# Fitting a nanobody to a type 11 methyltransferase

This site on a type 11 methyltransferase from Actinomycetes poses a problem of mixed chemistry. Aromatic and aliphatic side chains lie across helices and strands, interspersed with charged groups, so a binder has to cover greasy surface without stranding polar atoms away from water.

Target sequence: MNEGYVEGFAQAYDRFWHPYPNKSAKALLKLVRSAAPQARRVLDVGCGTGIVAEHFLQAGFGVTGIDRSPAMLALARARLGDGPALYEADAADFTMDEQFPVVVSTYDIPNHLDDLDRVAAYLGCVYRATAPGGLFAFDIATVEGLRGMNKVQIRDTEEAILLFRGALNEAAGLGFYRISGVVQAADGRYDRFETTMTNIVVPVDRVLSLMADTGWVDSYVASPDDLLTPLPEPPEDLPHLYLVGHKQA

Starting nanobody (VHH): QVQLVESGGGLVQAGGSLRLSCAASGFTLGIELMAWYRQAPGKQRELVAAIAKDGKITYADFVKGRFTISRGNAKNTVYLQMNSLSVEDTAVYYCATVIMLFPTLAEMYWGQGTQVTVSS

The predicted pose of the binder on its target:
């Protein structure tokens, strides 16, 4: 399996935290086909590398995507080709010149914002971009999911020796995930590498309250495996949840 | 962390060919995309061609079969074979790479650029 490269950091992270973007895309399509069967356009907020957007494109939707990262958008353009419109934008501070009948946002964008005020801003920006009668679906990592980052994981290959260390400070509502170690350079030497990312705790009841304050109606929480079935209460042990909201007609 | 060095630019007559090379050094783990961009005077930088980690290739519409992107044996080298060059292809050509550290964190790195000038 070694073709002169190593498994990428993103693949290791996906297996651990967000295992199946293709499965998420299929679940979102199922939701949209059932709850918004006339919709033919979608906005993907935080589109990343375009996996979810690609599923909608292949299903015949007009696709627009935004992401704050020019690097992610370069990957999305390579995946999607020239058809979909892609814009560099902050998910918590953007304006669209049109409204969309469906908005999706994956990869726990709320957890990657600075604080709950920014989560409220995100919900507001999306609300303004959503057409009357429109549908919004997004996911979050729960506290239980973030507790899973309290681990040390080692990747030891010819090309890299890396430590993946996460820690959740529940009192502060902050999580940290640090990758450090050594990576082989083209000349065979090993260079030191380190990087850190942070996440915030976004309590589900707080997010639902912010959605209501923003104007979202008929909002509910769902398992990633079935976005059509509202959960009667947030499950205590699910690491990952979807939220669905609607804008009045 | 990642350094990109382009070569192969220069002056060429219309209808001619050039081959650009780019080598990445330093940290190369996690490269998801290697690409060529160009910037003509007074214009914004635009994608020319990209090759993804899995080998998928994308070309800008203006390429129209004239250019070919390929990856070298070392997997940290990318080439752009440019044929049937015209005056409109005159630009600084930049090598770029995208490294993805997490599903939500990617960084883009640029080379210094190499000038391609096509004379009529």
């Amino acid at each position: 399996m070694n073709e002169g490269y190593v498994e990428g950091f993103a693949q290791a992270y996906d297996r651990f935290w967000h295992p199946y973007p293709n499965k998420s895309a299929k679940a979102l399509l199922k939701l949209v086909r059932s709850a918004a069967p006339q919709a033919r356009r979608v906005l993907d907020v935080g589109c990343g590398t375009g996996i979810v957007a690609e599923h909608f494109l292949q299903a015949g939707f007009g696709v627009t995507g935004i992401d704050r990262s020019p690097a992610m958008l370069a990957l999305a353009r390579a995946r999607l080709g020239d058809g979909p419109a892609l814009y560099e934008a902050d998910a918590a501070d953007f304006t669209m010149d049109e409204q969309f009948p469906v908005v999706v946002s994956t990869y726990d964008i709320p957890n990657h914002l600075d604080d709950l005020d920014r989560v409220a801003a995100y919900l507001g920006c999306v609300y303004r971009a959503t057409a009357p009668g429109g549908l919004f679906a997004f996911d979050i990592a729960t506290v239980e999911g973030l507790r899973g980052m309290n681990k040390v994981q080692i990747r030891d290959t010819e090309e890299a020796i890396l430590l993946f260390r996460g820690a959740l400070n529940e009192a502060a509502g902050l999580g940290f995930y640090r990758i450090s170690g050594v990576v082989q350079a083209a000349d065979g030497r090993y260079d030191r590498f380190e990087t850190t990312m942070t996440n915030i705790v976004v309590p589900v009841d707080r997010v639902l309250s912010l959605m209501a304050d923003t104007g979202w109606v008929d909002s509910y929480v769902a398992s990633p495996d079935d976005l059509l079935t509202p959960l009667p209460e947030p499950p205590e042990d699910l690491p990952h949840l979807y939220l669905v909201g609607h804008k009045q007609a | 962390q990642v350094q990109l060095v382009e070569s192969g630019g220069g002056l060429v007559q219309a209808g001619g060919s050039l081959r650009l090379s780019c080598a990445a050094s330093g940290f190369t783990l996690g490269i998801e995309l290697m690409a060529w961009y160009r910037q003509a005077p007074g214009k914004q930088r635009e994608l020319v061609a990209a090759i993804a980690k899995d080998g998928k290739i994308t070309y800008a519409d203006f390429v129209k079969g004239r250019f070919t992107i390929s990856r070298g044996n070392a997997k940290n080298t990318v080439y752009l074979q440019m044929n049937s060059l015209s005056v409109e292809d005159t630009a600084v050509y930049y090598c770029a790479t995208v490294i993805m550290l997490f599903p939500t964190l990617a960084e883009m790195y640029w080379g210094q650029g190499t000038q391609v000038t096509v004379s009529s």

Every structure and outcome here reflects a model's prediction of the interface, and none was measured at the bench. Numbering runs sequentially along each chain, not by an antibody scheme. Each mutant was compared with the parent sequence, meaning the best design up to that point.

## Leucine 29 to asparagine

In the binder's CDR1, Leu29 rested against target Val6, Phe9 and Val183. With asparagine there, predicted binding was about the same, and the parent sequence stayed. The pose shifted, leaving Asn29 grazing target Asn2, Glu159 and Gln184, which suggested that the leucine's packing was dispensable.

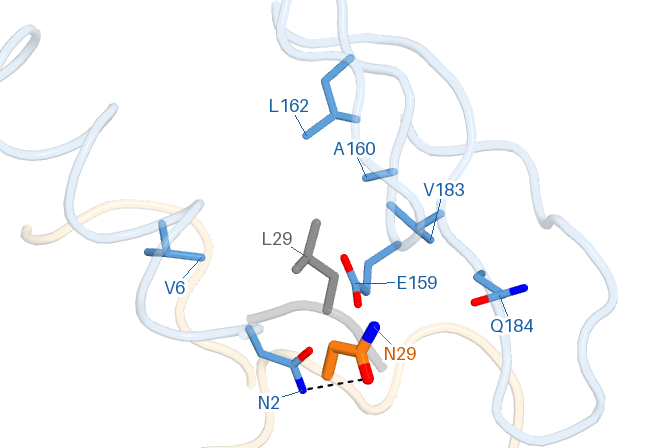
Leucine 29 to asparagine, with the old side chain gray, the new one orange, and target residues including Val6, Glu159 and Val183 blue. In every panel, a dashed line is a polar contact in that particular model; the text counts only contacts that most of the models share.

## Leucine 33 to proline

Leu33, also in CDR1, lay on Ala74 and Leu75 of a target helix. The proline mutant was a far poorer predicted binder and was dropped. It could not be placed reliably; proline probably removed helix packing while constraining the binder's backbone.

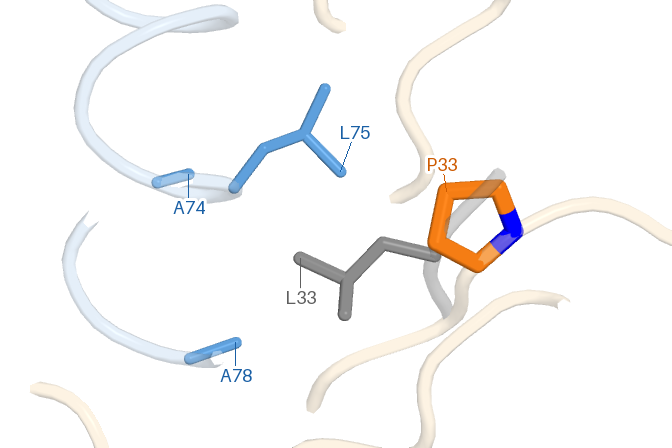
Leucine 33 to proline, overlaid on the parent pose beside target Ala74, Leu75 and Ala78.

## Threonine 58 to arginine, phenylalanine 102 to serine, alanine 106 to tyrosine

Thr58 in CDR2 hydrogen-bonded to the target's Ala78 backbone. In CDR3, Phe102 sat among target Tyr13, Tyr177, Ile179, Thr195 and Met197, while Ala106 met target Ala71 and Met72. Together the changes were expected to hurt badly. No dependable pose emerged, and although losing the aromatic ring was a plausible cause, its share could not be separated.

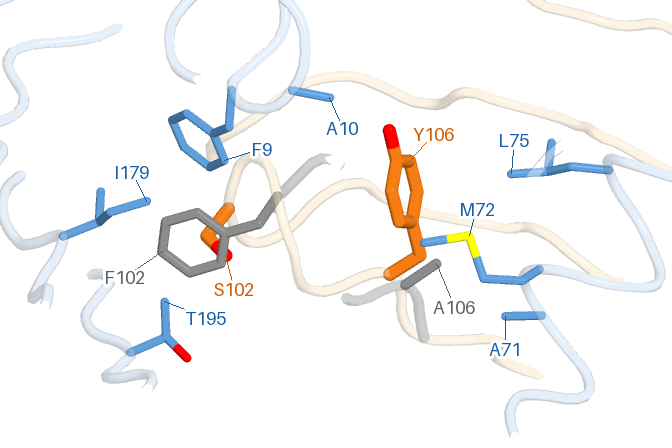
Phenylalanine 102 to serine and alanine 106 to tyrosine, overlaid on the parent pose near target Met72, Ile179 and Thr195.

## Glutamate 107 to tyrosine

The binder's Glu107, in CDR3, only brushed target Ala71. The tyrosine mutant was predicted to bind far worse. Its placement was uncertain, and so slight an original contact did not explain the loss.

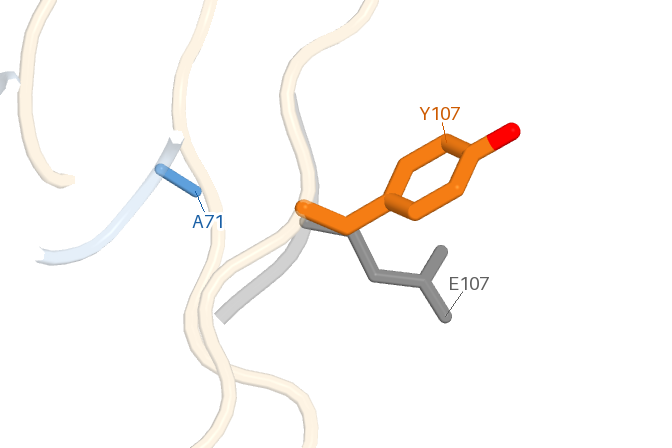
Glutamate 107 to tyrosine, overlaid on the parent pose beside target Ala71.

## Methionine 100 to glycine, leucine 101 to isoleucine, leucine 105 to aspartate

Within CDR3, Met100 contacted target Thr49 and Met72, Leu101 covered target Phe193 and Thr195, and Leu105 skimmed target Met72 and Thr195. The combination left predicted binding essentially unchanged and was not kept.

In a shifted pose, Gly100 had no steady partner, Ile101 met target Phe9, Val183 and Phe193, and Asp105 hydrogen-bonded to target Thr195. New framework contacts with target Arg77 and Asp82 may have offset the packing lost by CDR3.

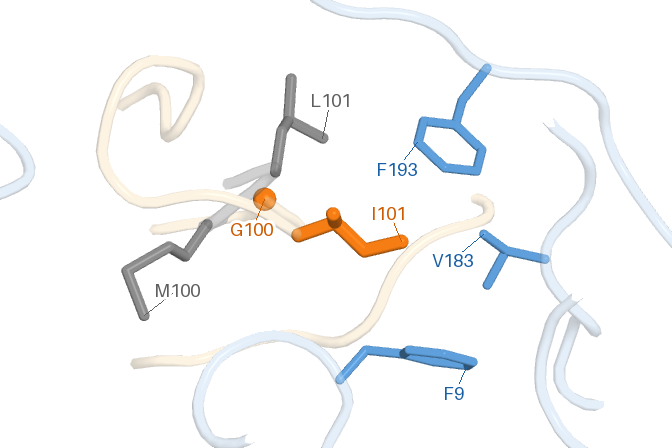
Leucine 101 to isoleucine and methionine 100 to glycine, with the parent overlaid on the new pose near target Phe9, Val183 and Phe193.

## Leucine 105 to glutamine

Leu105, with its glancing contacts to target Met72 and Thr195, was next changed alone. This mutant was a better predicted binder and became the parent sequence. Gln105 lightly touched the same residues, plus target Thr196 and Met197. A polar side chain may have suited this loosely packed position, though no strong new contact accounted for the gain.

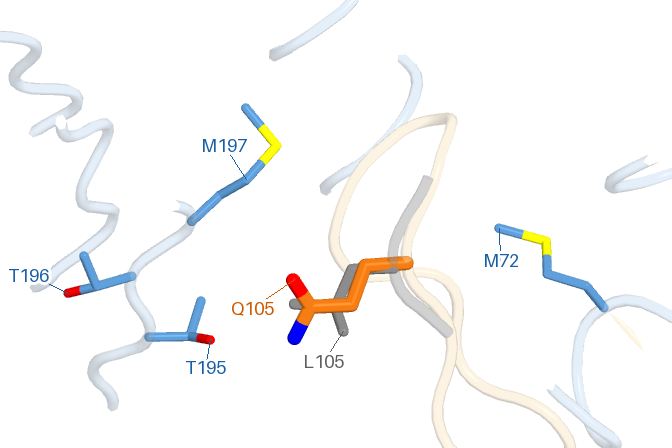
Leucine 105 to glutamine beside target Met72, Thr195, Thr196 and Met197.

## Leucine 33 to isoleucine, leucine 101 to tyrosine, phenylalanine 102 to tyrosine

Leu33 lay on target Ala74 and Leu75, Leu101 now met target Phe9 and Phe193, and Phe102 filled the pocket around target Tyr13 and Ile179. Predicted binding was far worse with these changes.

Ile33 lost target Ala74, and Tyr101 lay against target Phe193 and Thr195. Tyr102 hydrogen-bonded to the target's Tyr177 backbone but lost its Tyr13, Thr195 and Thr196. The added hydroxyl may have displaced that ring, or isoleucine's branching may have fitted the helix poorly.

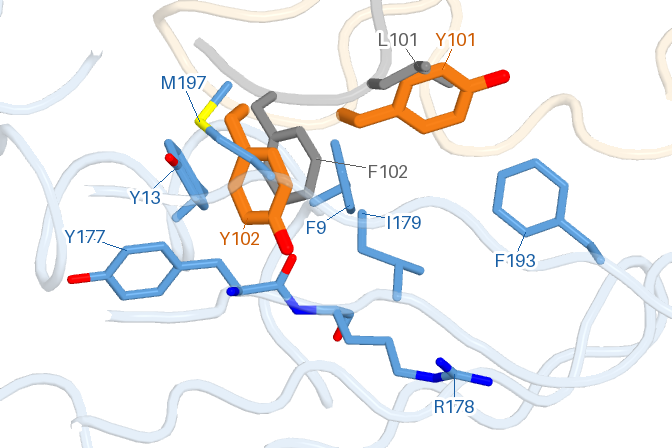
Phenylalanine 102 to tyrosine and leucine 101 to tyrosine among target Phe9, Tyr13, Tyr177 and Phe193.

## Leucine 29 to phenylalanine, phenylalanine 102 to methionine, glutamine 105 to leucine

Leu29 touched target Val6, Phe9 and Val183, Phe102 occupied its pocket, and Gln105 skirted target Thr195 and its neighbours. The result was a poorer predicted binder. Phe29 lay against target Glu159, Leu105 against target Thr195, and Met102 among target Phe9, Tyr13, Phe164, Tyr177 and Ile179. Undoing the favorable glutamine probably contributed, and flexible methionine may have been an imperfect substitute for a ring.

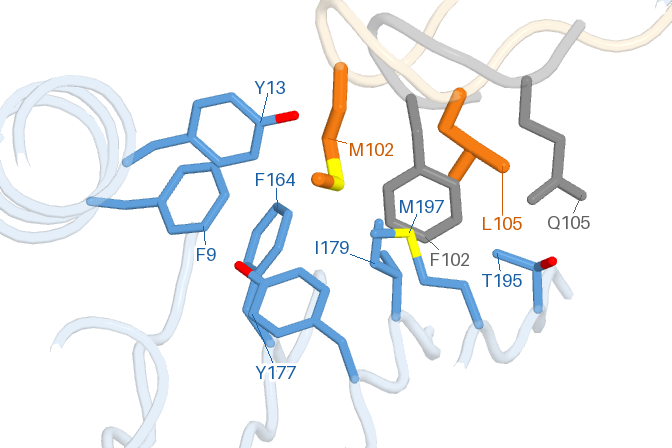
Phenylalanine 102 to methionine and glutamine 105 to leucine near target Tyr13, Phe164, Tyr177 and Thr195.

## Glycine 30 to isoleucine, threonine 58 to leucine, alanine 106 to valine

Gly30 in CDR1 just reached target Gly8, Thr58 bonded to and leaned on target Ala78, and Ala106 faced target Ala71 and Met72. These changes were expected to hurt greatly, and no convincing complex was obtained. Each added bulk and one removed a hydroxyl, so crowding or a lost hydrogen bond could have been responsible.

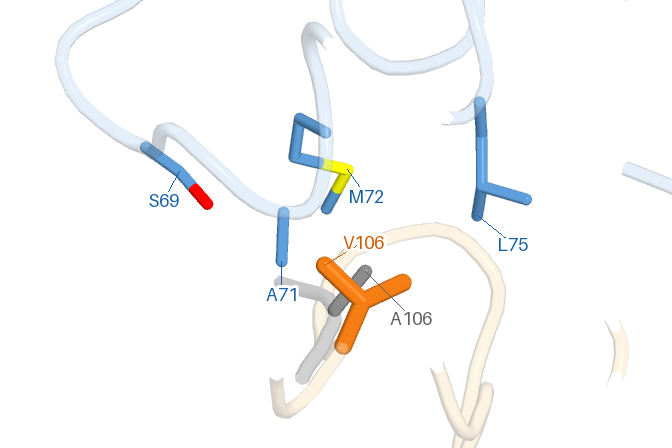
Alanine 106 to valine beside target Ser69, Ala71, Met72 and Leu75.

## Methionine 108 to leucine

Met108, late in CDR3, rested on target Ala71. Leucine was expected neither to help nor to hurt, so methionine stayed. Leu108 contacted target Pro70 and Ala71, while the binder's Glu32 lost its packing against target Leu75. Either nonpolar side chain apparently served here.

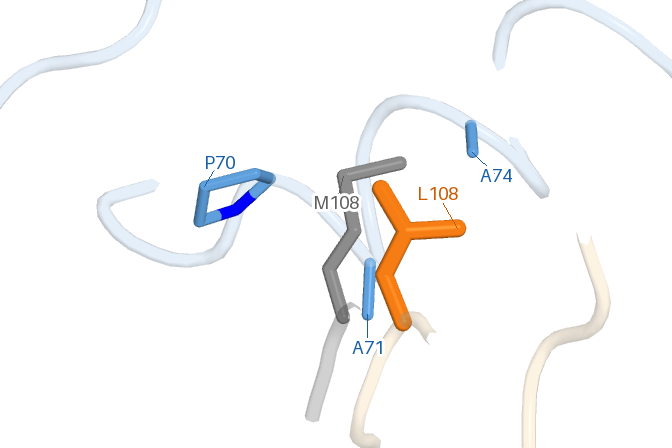
Methionine 108 to leucine beside target Pro70, Ala71 and Ala74.

## Leucine 33 to alanine, leucine 101 to valine, proline 103 to tyrosine

Leu33 covered target Ala74 and Leu75, Leu101 touched target Phe9 and Phe193, and Pro103 nestled against target Tyr13, Asp14 and Tyr107. This mutant was predicted to bind far worse. Without a trustworthy pose the cause remained open, but shortening both leucines could have thinned the packing, and replacing proline could have reshaped CDR3.

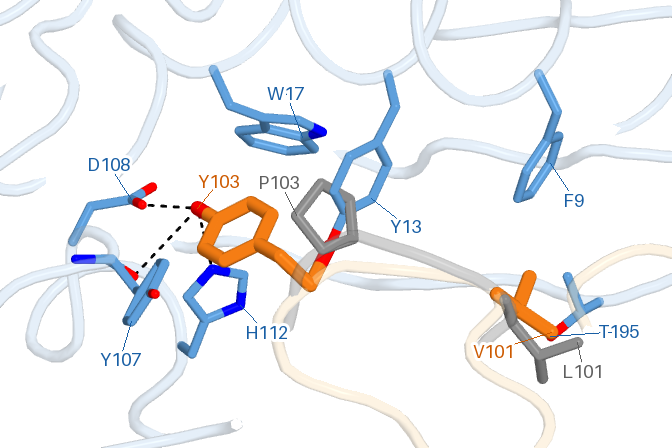
Proline 103 to tyrosine and leucine 101 to valine near target Phe9, Tyr13, Trp17 and Tyr107.

## Lysine 56 to aspartate

In this parent sequence, Lys56 of CDR2 made only faint contact with target Ala78. Reversing its charge gave a poorer predicted binder. Asp56 found no steady partner, although the binder's Thr104 gained a hydrogen bond to target His112. A negative charge may have been unwelcome in the vicinity of target Glu54.

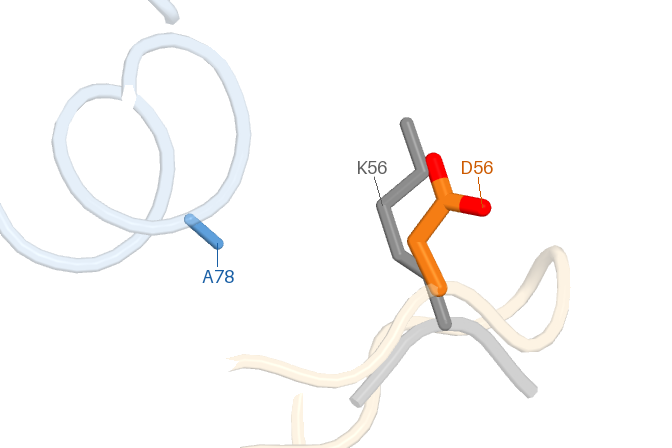
Lysine 56 to aspartate beside target Ala78.

## Lysine 53 to histidine, valine 98 to tyrosine, alanine 106 to tryptophan

Lys53 in CDR2 hydrogen-bonded to the target's Val6 backbone. In CDR3, Val98 sat on target Ala71 and Leu75, and Ala106 on target Ala71 and Met72. A far poorer predicted binder resulted, with no well-defined pose. Large rings probably could not fit where small side chains had met the helix, though losing the lysine may also have mattered.

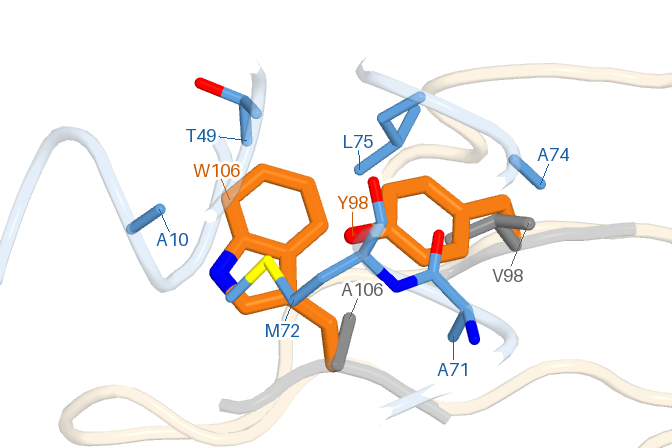
Alanine 106 to tryptophan and valine 98 to tyrosine, overlaid on the parent pose near target Ala71, Met72 and Leu75.

## Glycine 26 to tyrosine, leucine 29 to valine, leucine 101 to tyrosine

Gly26 in CDR1 grazed target Ala185 and Ala186, Leu29 met target Val6, Phe9 and Val183, and Leu101 touched target Phe9 and Phe193. The mutant was predicted to bind better, and all three changes were carried forward.

Tyr26 spread over target Val183, Ala185 and Asp191, Val29 met target Phe9 and Glu159, and Tyr101 spanned target Phe9, Phe193 and Thr195. The binder's Ile99 also reached target Phe9, and its Thr104 bonded to target His112. Broader aromatic coverage plausibly helped, but no single change could be credited. Tyr101's presence here suggested that the earlier loss involving it owed more to Ile33 or Tyr102.

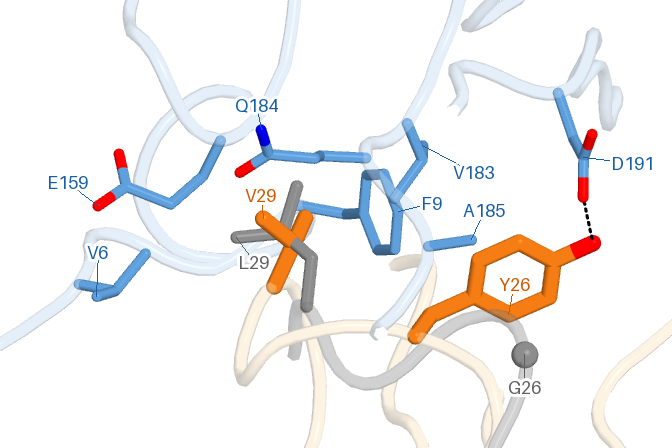
Leucine 29 to valine and glycine 26 to tyrosine near target Phe9, Glu159, Val183 and Ala185.

## Alanine 106 to leucine

Ala106 now rested on target Met72 alone. Leucine was expected to hurt severely and was not kept. It reached target Met72 and Leu75, but the pose moved, pulling Ile99 off target Phe9 and Met100 off target Thr49 and Met72. The larger side chain seemed to act as a wedge, and new contacts from the framework and CDR2 did not compensate.

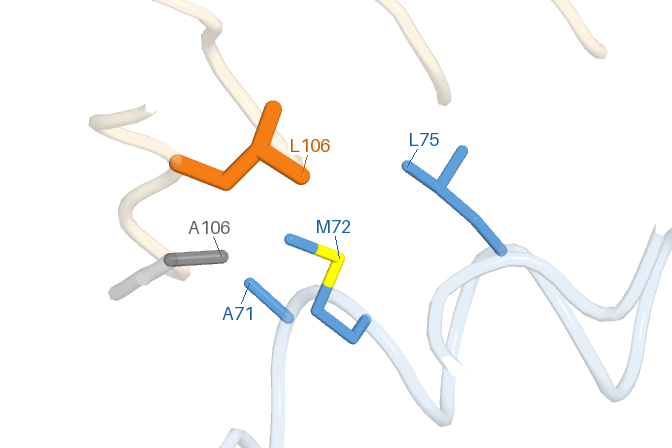
Alanine 106 to leucine against target Ala71, Met72 and Leu75.

## Alanine 52 to leucine

Ala52 in CDR2 had no consistent contact with the target. Leucine made a better predicted binder and was retained. Leu52 reached target Ala78 and Arg79, while Lys56 formed a salt bridge with target Glu54 and Thr58 and Met108 added packing along the helix. Tyr26 lost target Asp191, but filling a gap beside the helix apparently outweighed that.

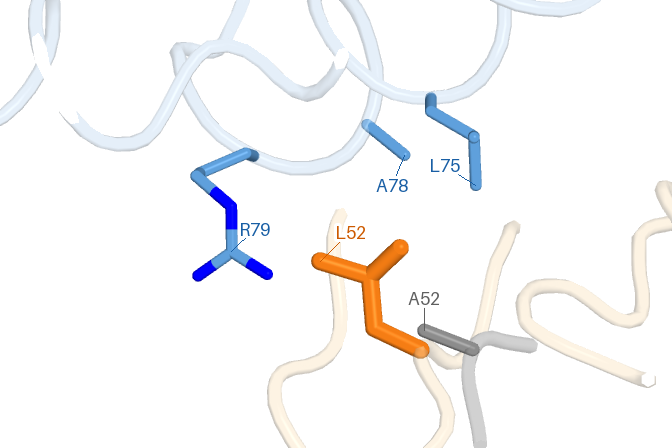
Alanine 52 to leucine beside target Leu75, Ala78 and Arg79.

## Leucine 33 to tyrosine, leucine 52 to threonine, tyrosine 101 to asparagine

Leu33 lay on target Ala74 and Leu75, Leu52 on target Ala78 and Arg79, and Tyr101 on target Phe9, Phe193 and Thr195. This combination was predicted to bind far worse and was discarded.

Tyr33 added contact with target Ala78, but Thr52 scarcely reached that residue and Asn101 lost target Phe193. The binder's Lys56 salt bridge and Thr58 hydrogen bond also disappeared, consistent with a poorer fit along the helix.

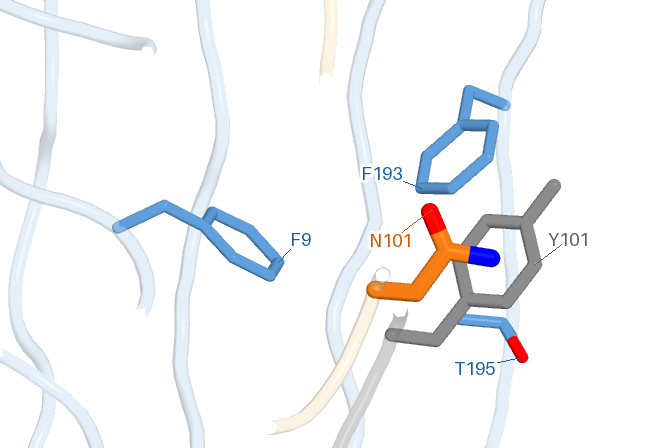
Tyrosine 101 to asparagine beside target Phe9, Phe193 and Thr195.

## What this target wants from a binder

The best design overall: QVQLVESGGGLVQAGGSLRLSCAASYFTVGIELMAWYRQAPGKQRELVAAILKDGKITYADFVKGRFTISRGNAKNTVYLQMNSLSVEDTAVYYCATVIMYFPTQAEMYWGQGTQVTVSS

It carried Tyr26, Val29, Leu52, Tyr101 and Gln105, and was a far better predicted binder than the start, with a confidently modelled interface.

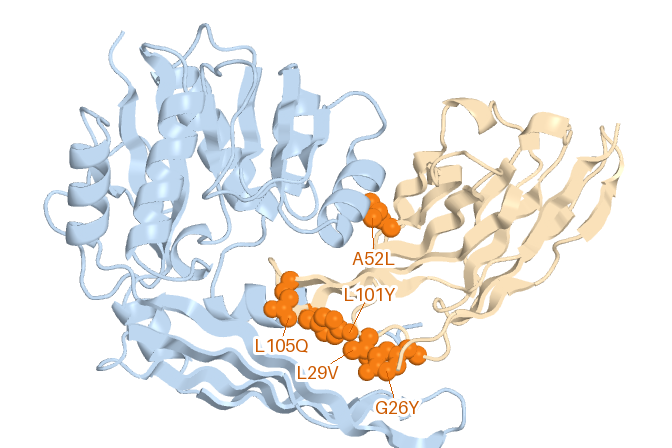
The final complex, with the target pale blue, the binder pale orange, and side chains that differ from the start as orange spheres.

The predictions favored a hydrophobic CDR3 core, with Phe102 in the pocket around target Tyr13, Tyr177 and Ile179, Pro103 beside it, and Tyr101 across target Phe9 and Phe193. Every mutant replacing Phe102 or Pro103 fared worse, although each carried other changes too.

Along the target helix from Ala71 to Arg79, they favored nonpolar side chains sized to the available space: leucine at binder positions 33 and 52, valine at 98 and alanine at 106. The same alanine-to-leucine change was expected to help at 52, where there was room, and to hurt at 106, which already touched the target.

Around the edges, the favored design paired binder Lys56 with target Glu54 and binder Asp54 with target Arg79, while Thr58 and Thr104 supplied hydrogen bonds. Glutamine was preferred to leucine at binder position 105, and positions 29 and 108 allowed some variation. The predictions argued against proline at 33, aspartate at 56, bulk at 106 and tyrosine in place of the binder's Glu107.